The target is hydroxymyristoyl-ACP dehydratase from the Terrabacteria group: MNLFPLERITTIDPGKKAQAWQNVPHTLSFFSTHFPRFPVVPGVLLLGNFAELAAWLLNEQTGQQWKLAGAERVRFMHFVKPGDQMEVAVELKKLSVESALLSGTIQVAGKVVVTARQIRLFPIGKGVDS

The starting binder is a nanobody (VHH), numbered sequentially along its chain: EVQLVESGGGLVQAGGSLRLFCAASGFTVRSYFMAWLRQAPGKRREWVALIGRFGVKSYADSVKDRFTISRDNAKNTVSLQMNSLKPEDTAIYFCARRDPSGRLLWGQGTQVTVSS

Folding the sequences together gives this model.
């Protein structure tokens, strides 16, 4: 799920690391229905940002689309709120024909707010036996 | 027409080395994610080594530090240097390209036999 897509995607180290920026607008509809008094970005949507950037990086390296399979060792250290500007970064740790493993961070105003040590993606399409 | 032709296989004693070559036609190896796979008798085809479009290399744990994948853009070839060969490395080796749809395309393969 990606309700606010990433902006300004760049590579820091071609094929290995990428970063992107995203402003969290006040006008997103889930703020009014999900947490009207204390609007915060739900953690599942932050994982979507990791997935989007990871898939982008893998497409650059492999020329194919990838999908999120799961995330582990995820720590939410601070809430992300309307008006925050997120810096999302991912790093490729392991790549095979059938899977990829990355790590990721989200920062707001220079402060790490989310880390994920294991972001796993699978390629969209047939595997080795096909 | 896209074509991959593997060569360089043969019989070698354990501890020995071989270099496999993959000649590509109908596309440029520089522009594609390329891989080596192998299939031993009675086993599923497994990946061995890969090289990404920006030069990231990765290896199966069973061959790590013994095999090296390389790409020669001028000759339009991919190669696999195999050192410290073991009988367990005996297999047909295939060069593969992954297309944008995610499908692997590979050649007829080259036999590698490692005797003890």
């Amino acid at each position: 799920m990606n309700l606010f897509p990433l902006e300004r995607i760049t590579t820091i180290d071609p094929g290995k690391k990428a970063q992107a920026w995203q402003n969290v607008p006040h006008t997103l509809s889930f703020f009014s229905t999900h947490f009207p008094r204390f609007p915060v970005v739900p953690g599942v949507l932050l994982l979507g940002n990791f997935a989007e950037l990871a898939a982008w990086l893998l497409n650059e390296q492999t020329g194919q689309q990838w999908k999120l399979a799961g995330a582990e060792r995820v720590r939410f250290m601070h809430f992300v709120k309307p008006g925050d500007q997120m810096e999302v970064a991912v790093e490729l740790k392991k790549l095979s024909v059938e899977s990829a493993l990355l790590s990721g961070t989200i920062q707001v105003a220079g402060k790490v707010v989310v880390t994920a040590r294991q972001i796993r993606l699978f390629p969209i399409g047939k595997g080795v036996d096909s | 027409e896209v074509q991959l032709v593997e060569s360089g296989g043969g019989l070698v004693q354990a501890g020995g080395s071989l270099r496999l070559f993959c000649a590509a036609s109908g596309f440029t190896v520089r522009s594609y994610f390329m891989a080596w796979l192998r299939q031993a008798p009675g086993k599923r085809r497994e990946w061995v080594a890969l090289i990404g479009r920006f030069g990231v290399k990765s290896y199966a744990d069973s061959v790590k530090d013994r095999f090296t994948i390389s790409r020669d853009n001028a000759k339009n070839t991919v190669s696999l240097q195999m050192n410290s060969l073991k009988p367990e490395d005996t297999a047909i080796y295939f060069c593969a390209r992954r297309d944008p749809s995610g499908r692997l395309l590979w050649g007829q393969g080259t036999q590698v036999t490692v005797s003890s």

All structures and binding effects here are computed, not measured, so however plausible they seem, they remain predictions.

## Round 1

R53→S/F54→N/R98→H ranks lower than the starting design and cannot be placed reliably on the target. In the original CDR2, R53 hydrogen-bonds with target N59 and Q61, while F54 lies against target P14, E60 and Q61. In CDR3, R98 bonds to target Q64 and the V97 backbone. The shorter replacements probably give up too much reach and surface at once.

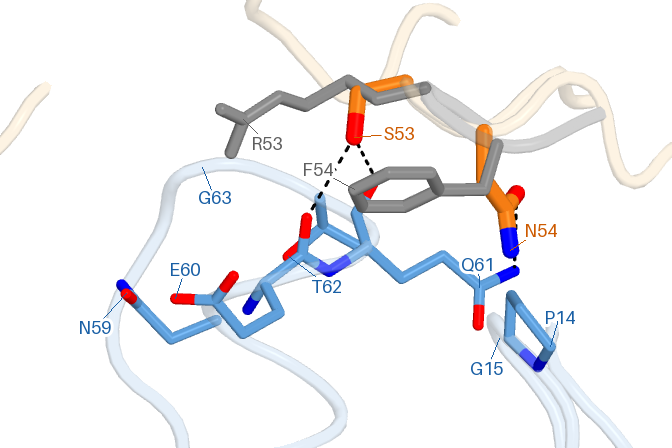
R53→S/F54→N near target P14 and N59 to G63, with old side chains in gray, new ones in orange and target residues in blue. In every panel, a dashed line is a polar contact in that particular model; some don't hold up in repeat predictions, and the text doesn't count them.

## Round 2

With G52→L/S101→N, computed binding goes down and the binding mode becomes uncertain. Originally, G52 in CDR2 only grazes target Q61, and S101 in CDR3 is at the fringe of target I124 and G125. There is little contact to lose, so crowding by leucine is a possibility, though the asparagine could also be responsible.

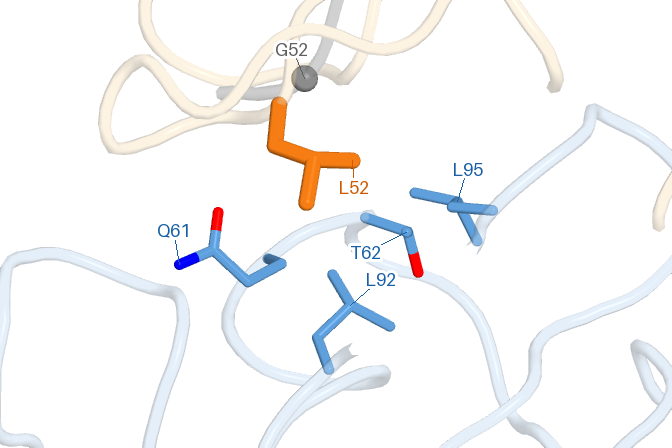
G52→L beside target Q61, T62, L92 and L95.

## Round 3

F33→Q/L50→W/G52→S also ranks lower, with no dependable placement. F33 in CDR1 rests on target T62 and V97, and L50 in CDR2 covers target L95 and S96. A polar glutamine and a much bulkier tryptophan plausibly spoil this partly hydrophobic fit. The serine's own effect is hidden among the other changes.

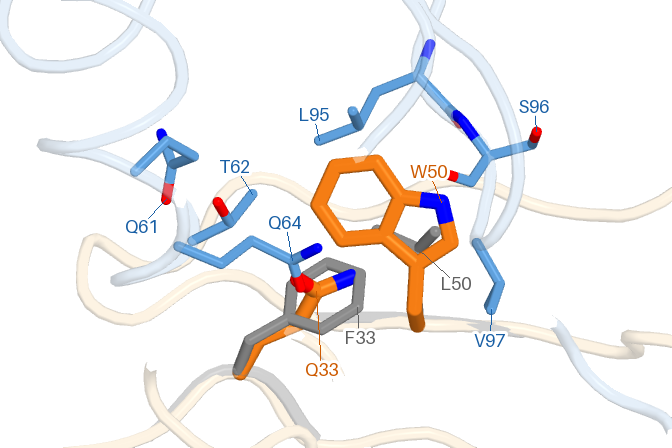
L50→W/F33→Q overlaid on the earlier design's pose, near target T62, L95, S96 and V97.

## Round 4

Computed binding drops for G52→R/R53→I/R98→P, and no clear complex emerges. A long, charged side chain replaces the glycine next to target Q61. Isoleucine and proline cannot make the side-chain hydrogen bonds that arginine offers around target N59 and Q64, and proline may also bend CDR3.

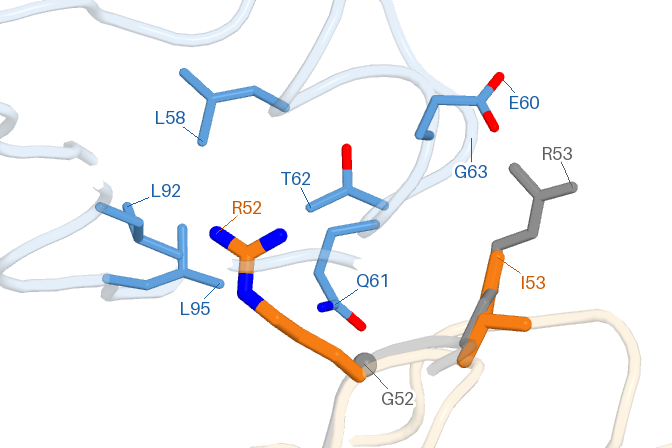
R53→I/G52→R superimposed on the earlier design's pose, with target E60 to G63, L92 and L95.

## Round 5

R53→T/V56→T ranks below the starting design, which remains the current lead. The variant's position on the target is unresolved. Threonine is too short to lie along target Q61 to G63 as R53 does, and at 56 it puts a hydroxyl where valine meets target K16 and Q61. Either could weaken the hold of CDR2.

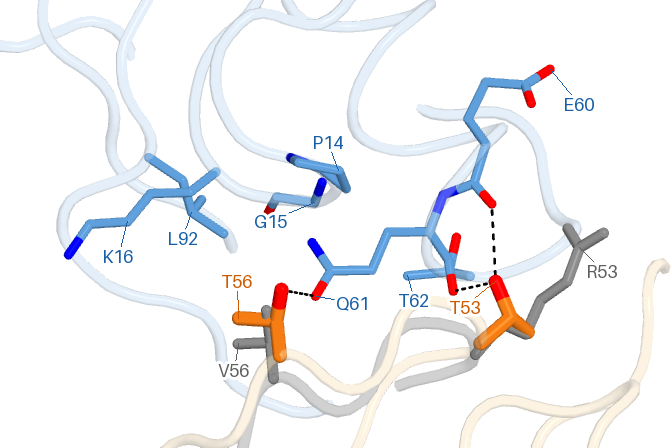
R53→T/V56→T next to target K16, E60, Q61 and T62.

## Round 6

P100→R/G102→H leaves computed binding about level, so the current lead stays. In CDR3, P100 skims target G63 and Q64, whereas the arginine finds no lasting partner. H102 settles against target Q64 and Q65, which glycine at most brushed, and binder R53 gains a bond to the target E60 backbone. These extra contacts bring no net benefit.

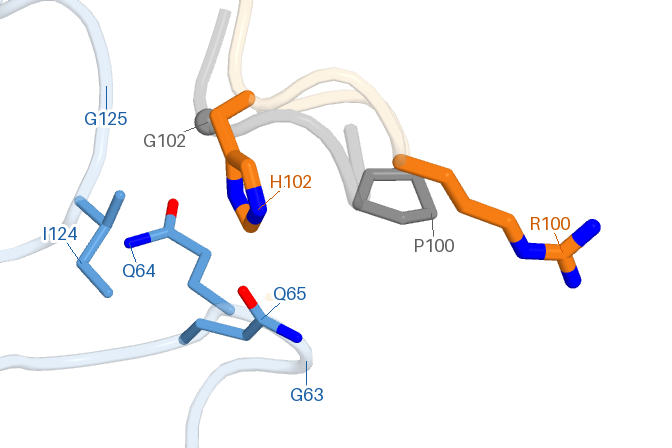
G102→H/P100→R near target G63, Q64, Q65, I124 and G125.

## Round 7

G52→T/F54→K/R103→G ranks higher and becomes the current lead. T52 both rests against target Q61 and hydrogen-bonds to it, turning a marginal position into a real contact. K54 stays on target E60 and Q61, where its charge may suit the glutamate, but lacks the phenylalanine's contact with P14 and backbone bond to Q61. In CDR3, an arginine with no stable partner gives way to a glycine just within reach of target K126.

Binder R53 and V56 each lose an interaction with target Q61. Threonine is an appealing explanation for the gain, but it is never tested alone.

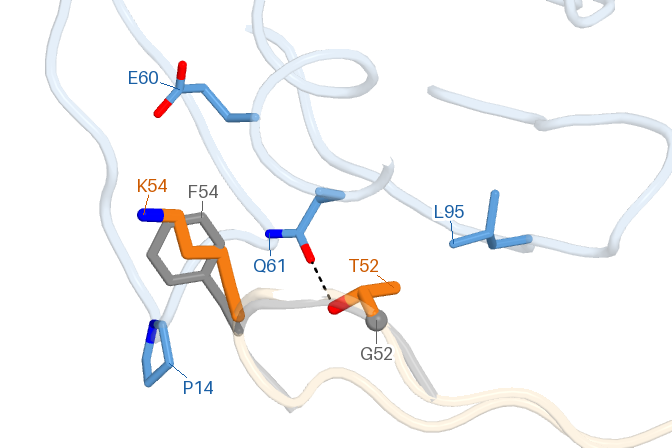
F54→K/G52→T with target P14, E60, Q61 and L95.

## Round 8

Computed binding goes up with K54→Y/L104→Y, and both tyrosines are carried forward. Y54 spreads over target P14, G15, E60 and Q61 and hydrogen-bonds to E60, combining an aromatic face with a polar tip. In CDR3, Y104 keeps the leucine's contact with target V128 and extends to G127. The broader coverage seems to outweigh binder R53 letting go of target N59, T62 and G63.

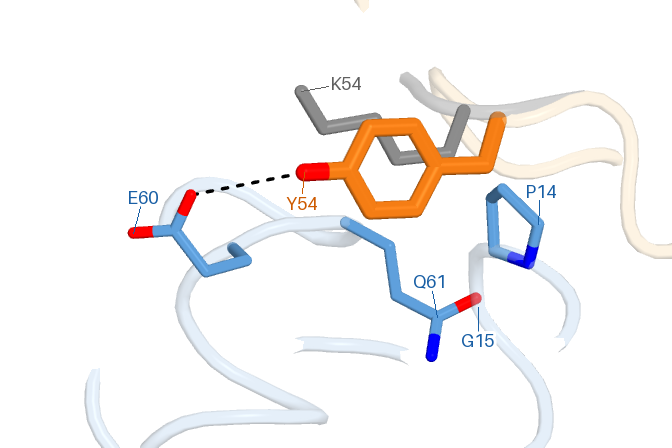
K54→Y against target P14, G15, E60 and Q61.

## Round 9

F33→I/T52→M/R98→L ranks far lower than the current lead, and the model no longer settles on a binding mode. Methionine lacks the hydroxyl that T52 offers target Q61, and leucine cannot reproduce the bonds from R98 to target Q64 and the K126 backbone. Isoleucine also removes the flat ring lying on target T62. Nonpolar character alone appears insufficient for this surface.

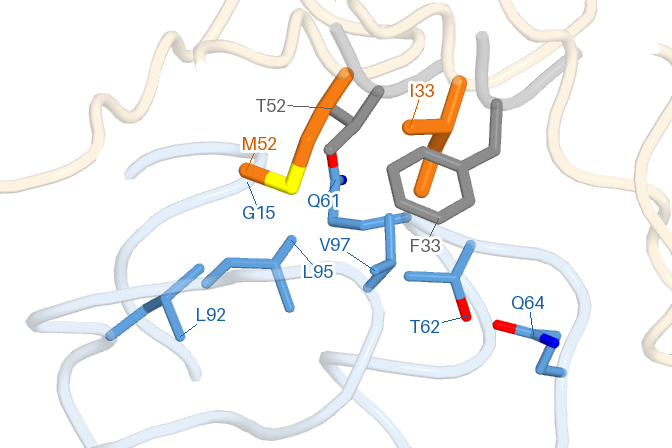
T52→M/F33→I near target Q61, T62, L95 and V97.

## Round 10

For R53→K/Y104→F, the ranking is essentially unchanged, and the current lead is kept. K53 lies against target Q61 and pairs with it backbone to backbone, just as arginine does. F104 holds target V128 while trading G127 for V97, and binder R98 switches its bond from the backbone of target K126 to that of V97. At this stage, neither the guanidinium at 53 nor the hydroxyl at 104 looks essential.

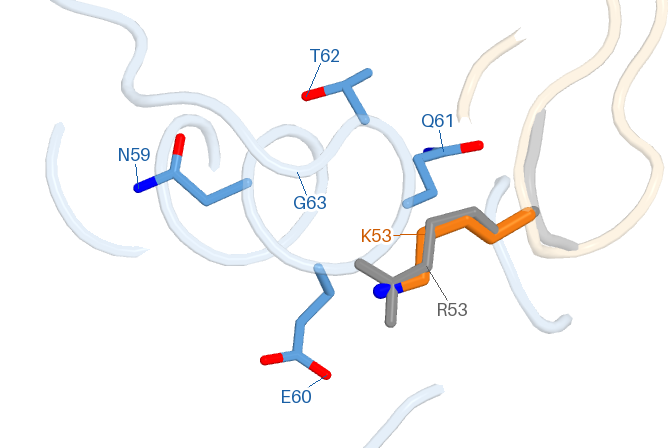
R53→K alongside target N59 to G63.

## Round 11

R53→N/Y104→L sends computed binding down. N53 preserves the contacts with target Q61 and adds a bond to the E60 backbone. L104, however, reaches only target V128, and binder framework residue L37 loses touch with that valine. Binder R98 again shifts from target K126 to V97. Since phenylalanine is tolerated at 104, losing the ring is the likelier cause, although the asparagine cannot be cleared.

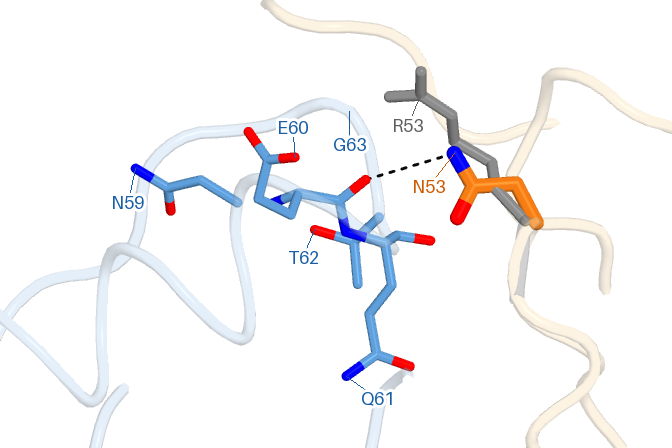
R53→N beside target N59 to G63.

## Round 12

F33→S/L50→N ranks much lower, leaving no trustworthy model of the complex. Small polar groups replace the ring on target T62 and the leucine on target L95 and S96. Together with round 3, this suggests that the pair supplies closely fitted nonpolar surface.

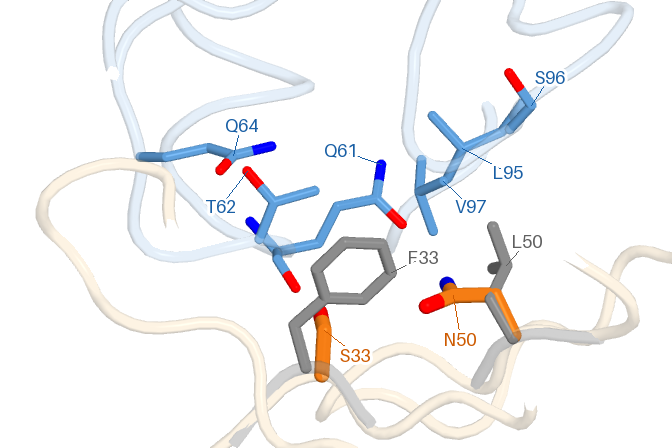
L50→N/F33→S laid onto the earlier design's pose, near target T62, L95, S96 and V97.

## Round 13

R98→A/D99→E/S101→D raises computed binding, making it the new current lead. A98 still touches target Q64 but gives up the arginine's hydrogen bonds. E99 bonds to target Q64 through its own backbone, where aspartate only skirted G63. D101, replacing a serine without a steady partner, lies against target K126, forms a salt bridge with it and pairs with its backbone.

The rest of CDR3 engages too: the G102 backbone bonds to that of target G127, the G103 backbone bonds to target Q64, and Y104 adds target V97. Alanine may make room for the loop to settle while aspartate matches the lysine's charge, but the credit belongs to the set.

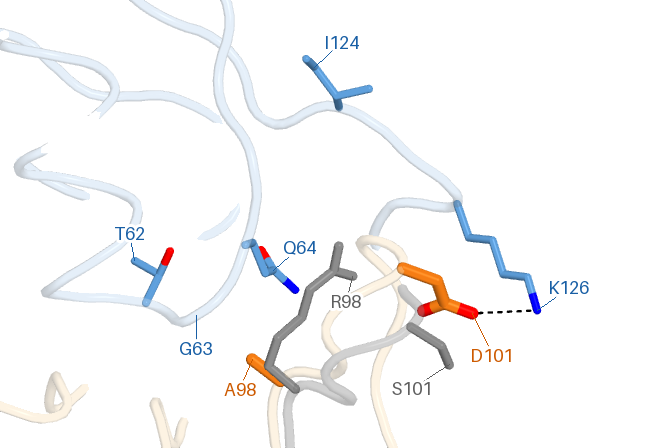
R98→A/S101→D with target T62, G63, Q64, I124 and K126.

## Round 14

Computed binding falls sharply with A35→G/S58→V/Y104→H. In CDR1, glycine loses the alanine's faint contact with target V97. In CDR2, V58 touches target L95 but cannot bond to its backbone as serine does. The smaller, more polar H104 keeps target V128 and drops V97 and G127.

Binder L50 slides from target L95 toward V97, binder W47 leaves target S96, and binder G102 loses its bond to target G127. A regained bond from binder R53 to target N59 apparently cannot offset this wider loosening.

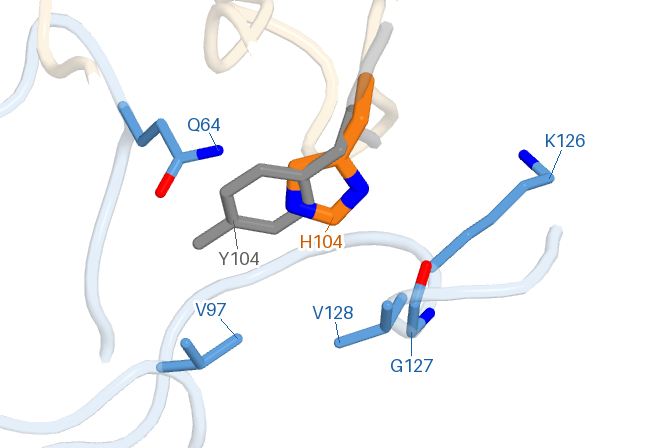
Y104→H near target V97, K126, G127 and V128.

## Round 15

V56→I/S58→P/A98→L ranks far below the current lead, with no convincing placement. Proline removes the hydroxyl facing the target L95 backbone and may distort CDR2. Isoleucine adds bulk against target K16, and leucine may crowd the loop where A98 meets target Q64.

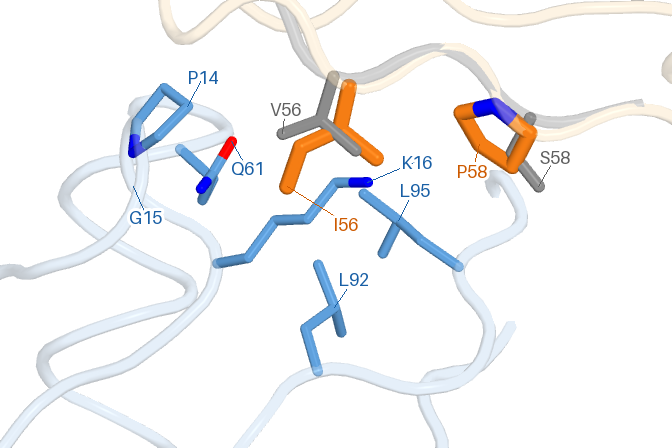
V56→I/S58→P overlaid on the earlier design's pose, near target K16, Q61, L92 and L95.

## Round 16

T52→Q/A98→L/G102→Q brings a large drop in computed binding, and the pose is again uncertain. Glutamine can hydrogen-bond, but may be too long to fit against target Q61 as T52 does. At 102, a side chain could disturb the backbone pairing with target G127, although histidine was tolerated before that pairing formed. Leucine at 98 appears only in variants that rank far lower, always alongside other changes.

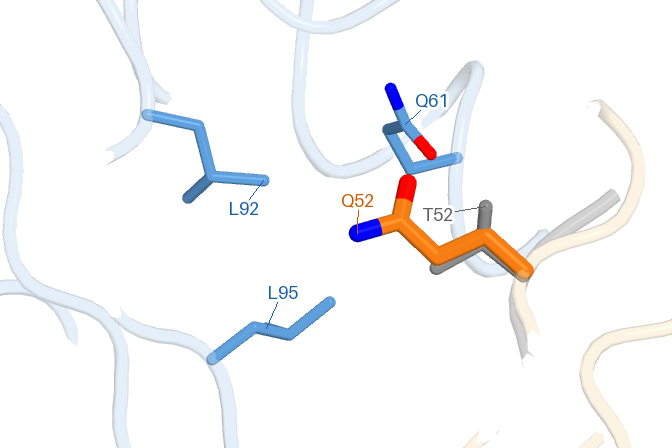
T52→Q superimposed on the earlier design's pose, beside target Q61, L92 and L95.

## What this target wants

The best design is the one from round 13, carrying G52→T/F54→Y/R98→A/D99→E/S101→D/R103→G/L104→Y. It ranks far higher than the start, and its interface is predicted with confidence.

Its sequence is: EVQLVESGGGLVQAGGSLRLFCAASGFTVRSYFMAWLRQAPGKRREWVALITRYGVKSYADSVKDRFTISRDNAKNTVSLQMNSLKPEDTAIYFCARAEPDGGYLWGQGTQVTVSS

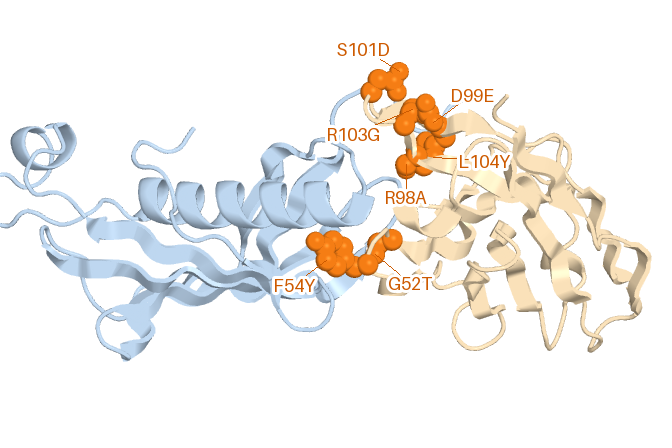
The whole final complex, with the target in pale blue, the binder in pale orange and side chains that differ from the start as orange spheres.

Around the target helix carrying E60 and Q61, the predictions favor a compact hydrogen-bonding threonine at binder position 52 and a tyrosine at 54 that also covers target P14 and G15. Position 53 pairs with target Q61 through its backbone and accepts arginine or lysine. Around target T62 and L95 to V97, they favor keeping the binder's nonpolar F33, W47 and L50, with S58 bonding to the L95 backbone and V56 against target K16.

In CDR3, the predictions favor a small residue at 98, an acidic one at 101 facing target K126, and a backbone able to bond with target Q64, K126 and G127, achieved here with E99, G102 and G103. Position 104 does best with tyrosine or, where tested, phenylalanine, joining framework L37 and W106 on target V128.

The changes to avoid, bearing in mind that each is seen only in combination, are long or bulky side chains at 52, short ones at 53, replacements for F33 or L50, loss of the hydroxyl at 58, leucine, histidine or proline at 98, and a smaller side chain at 104.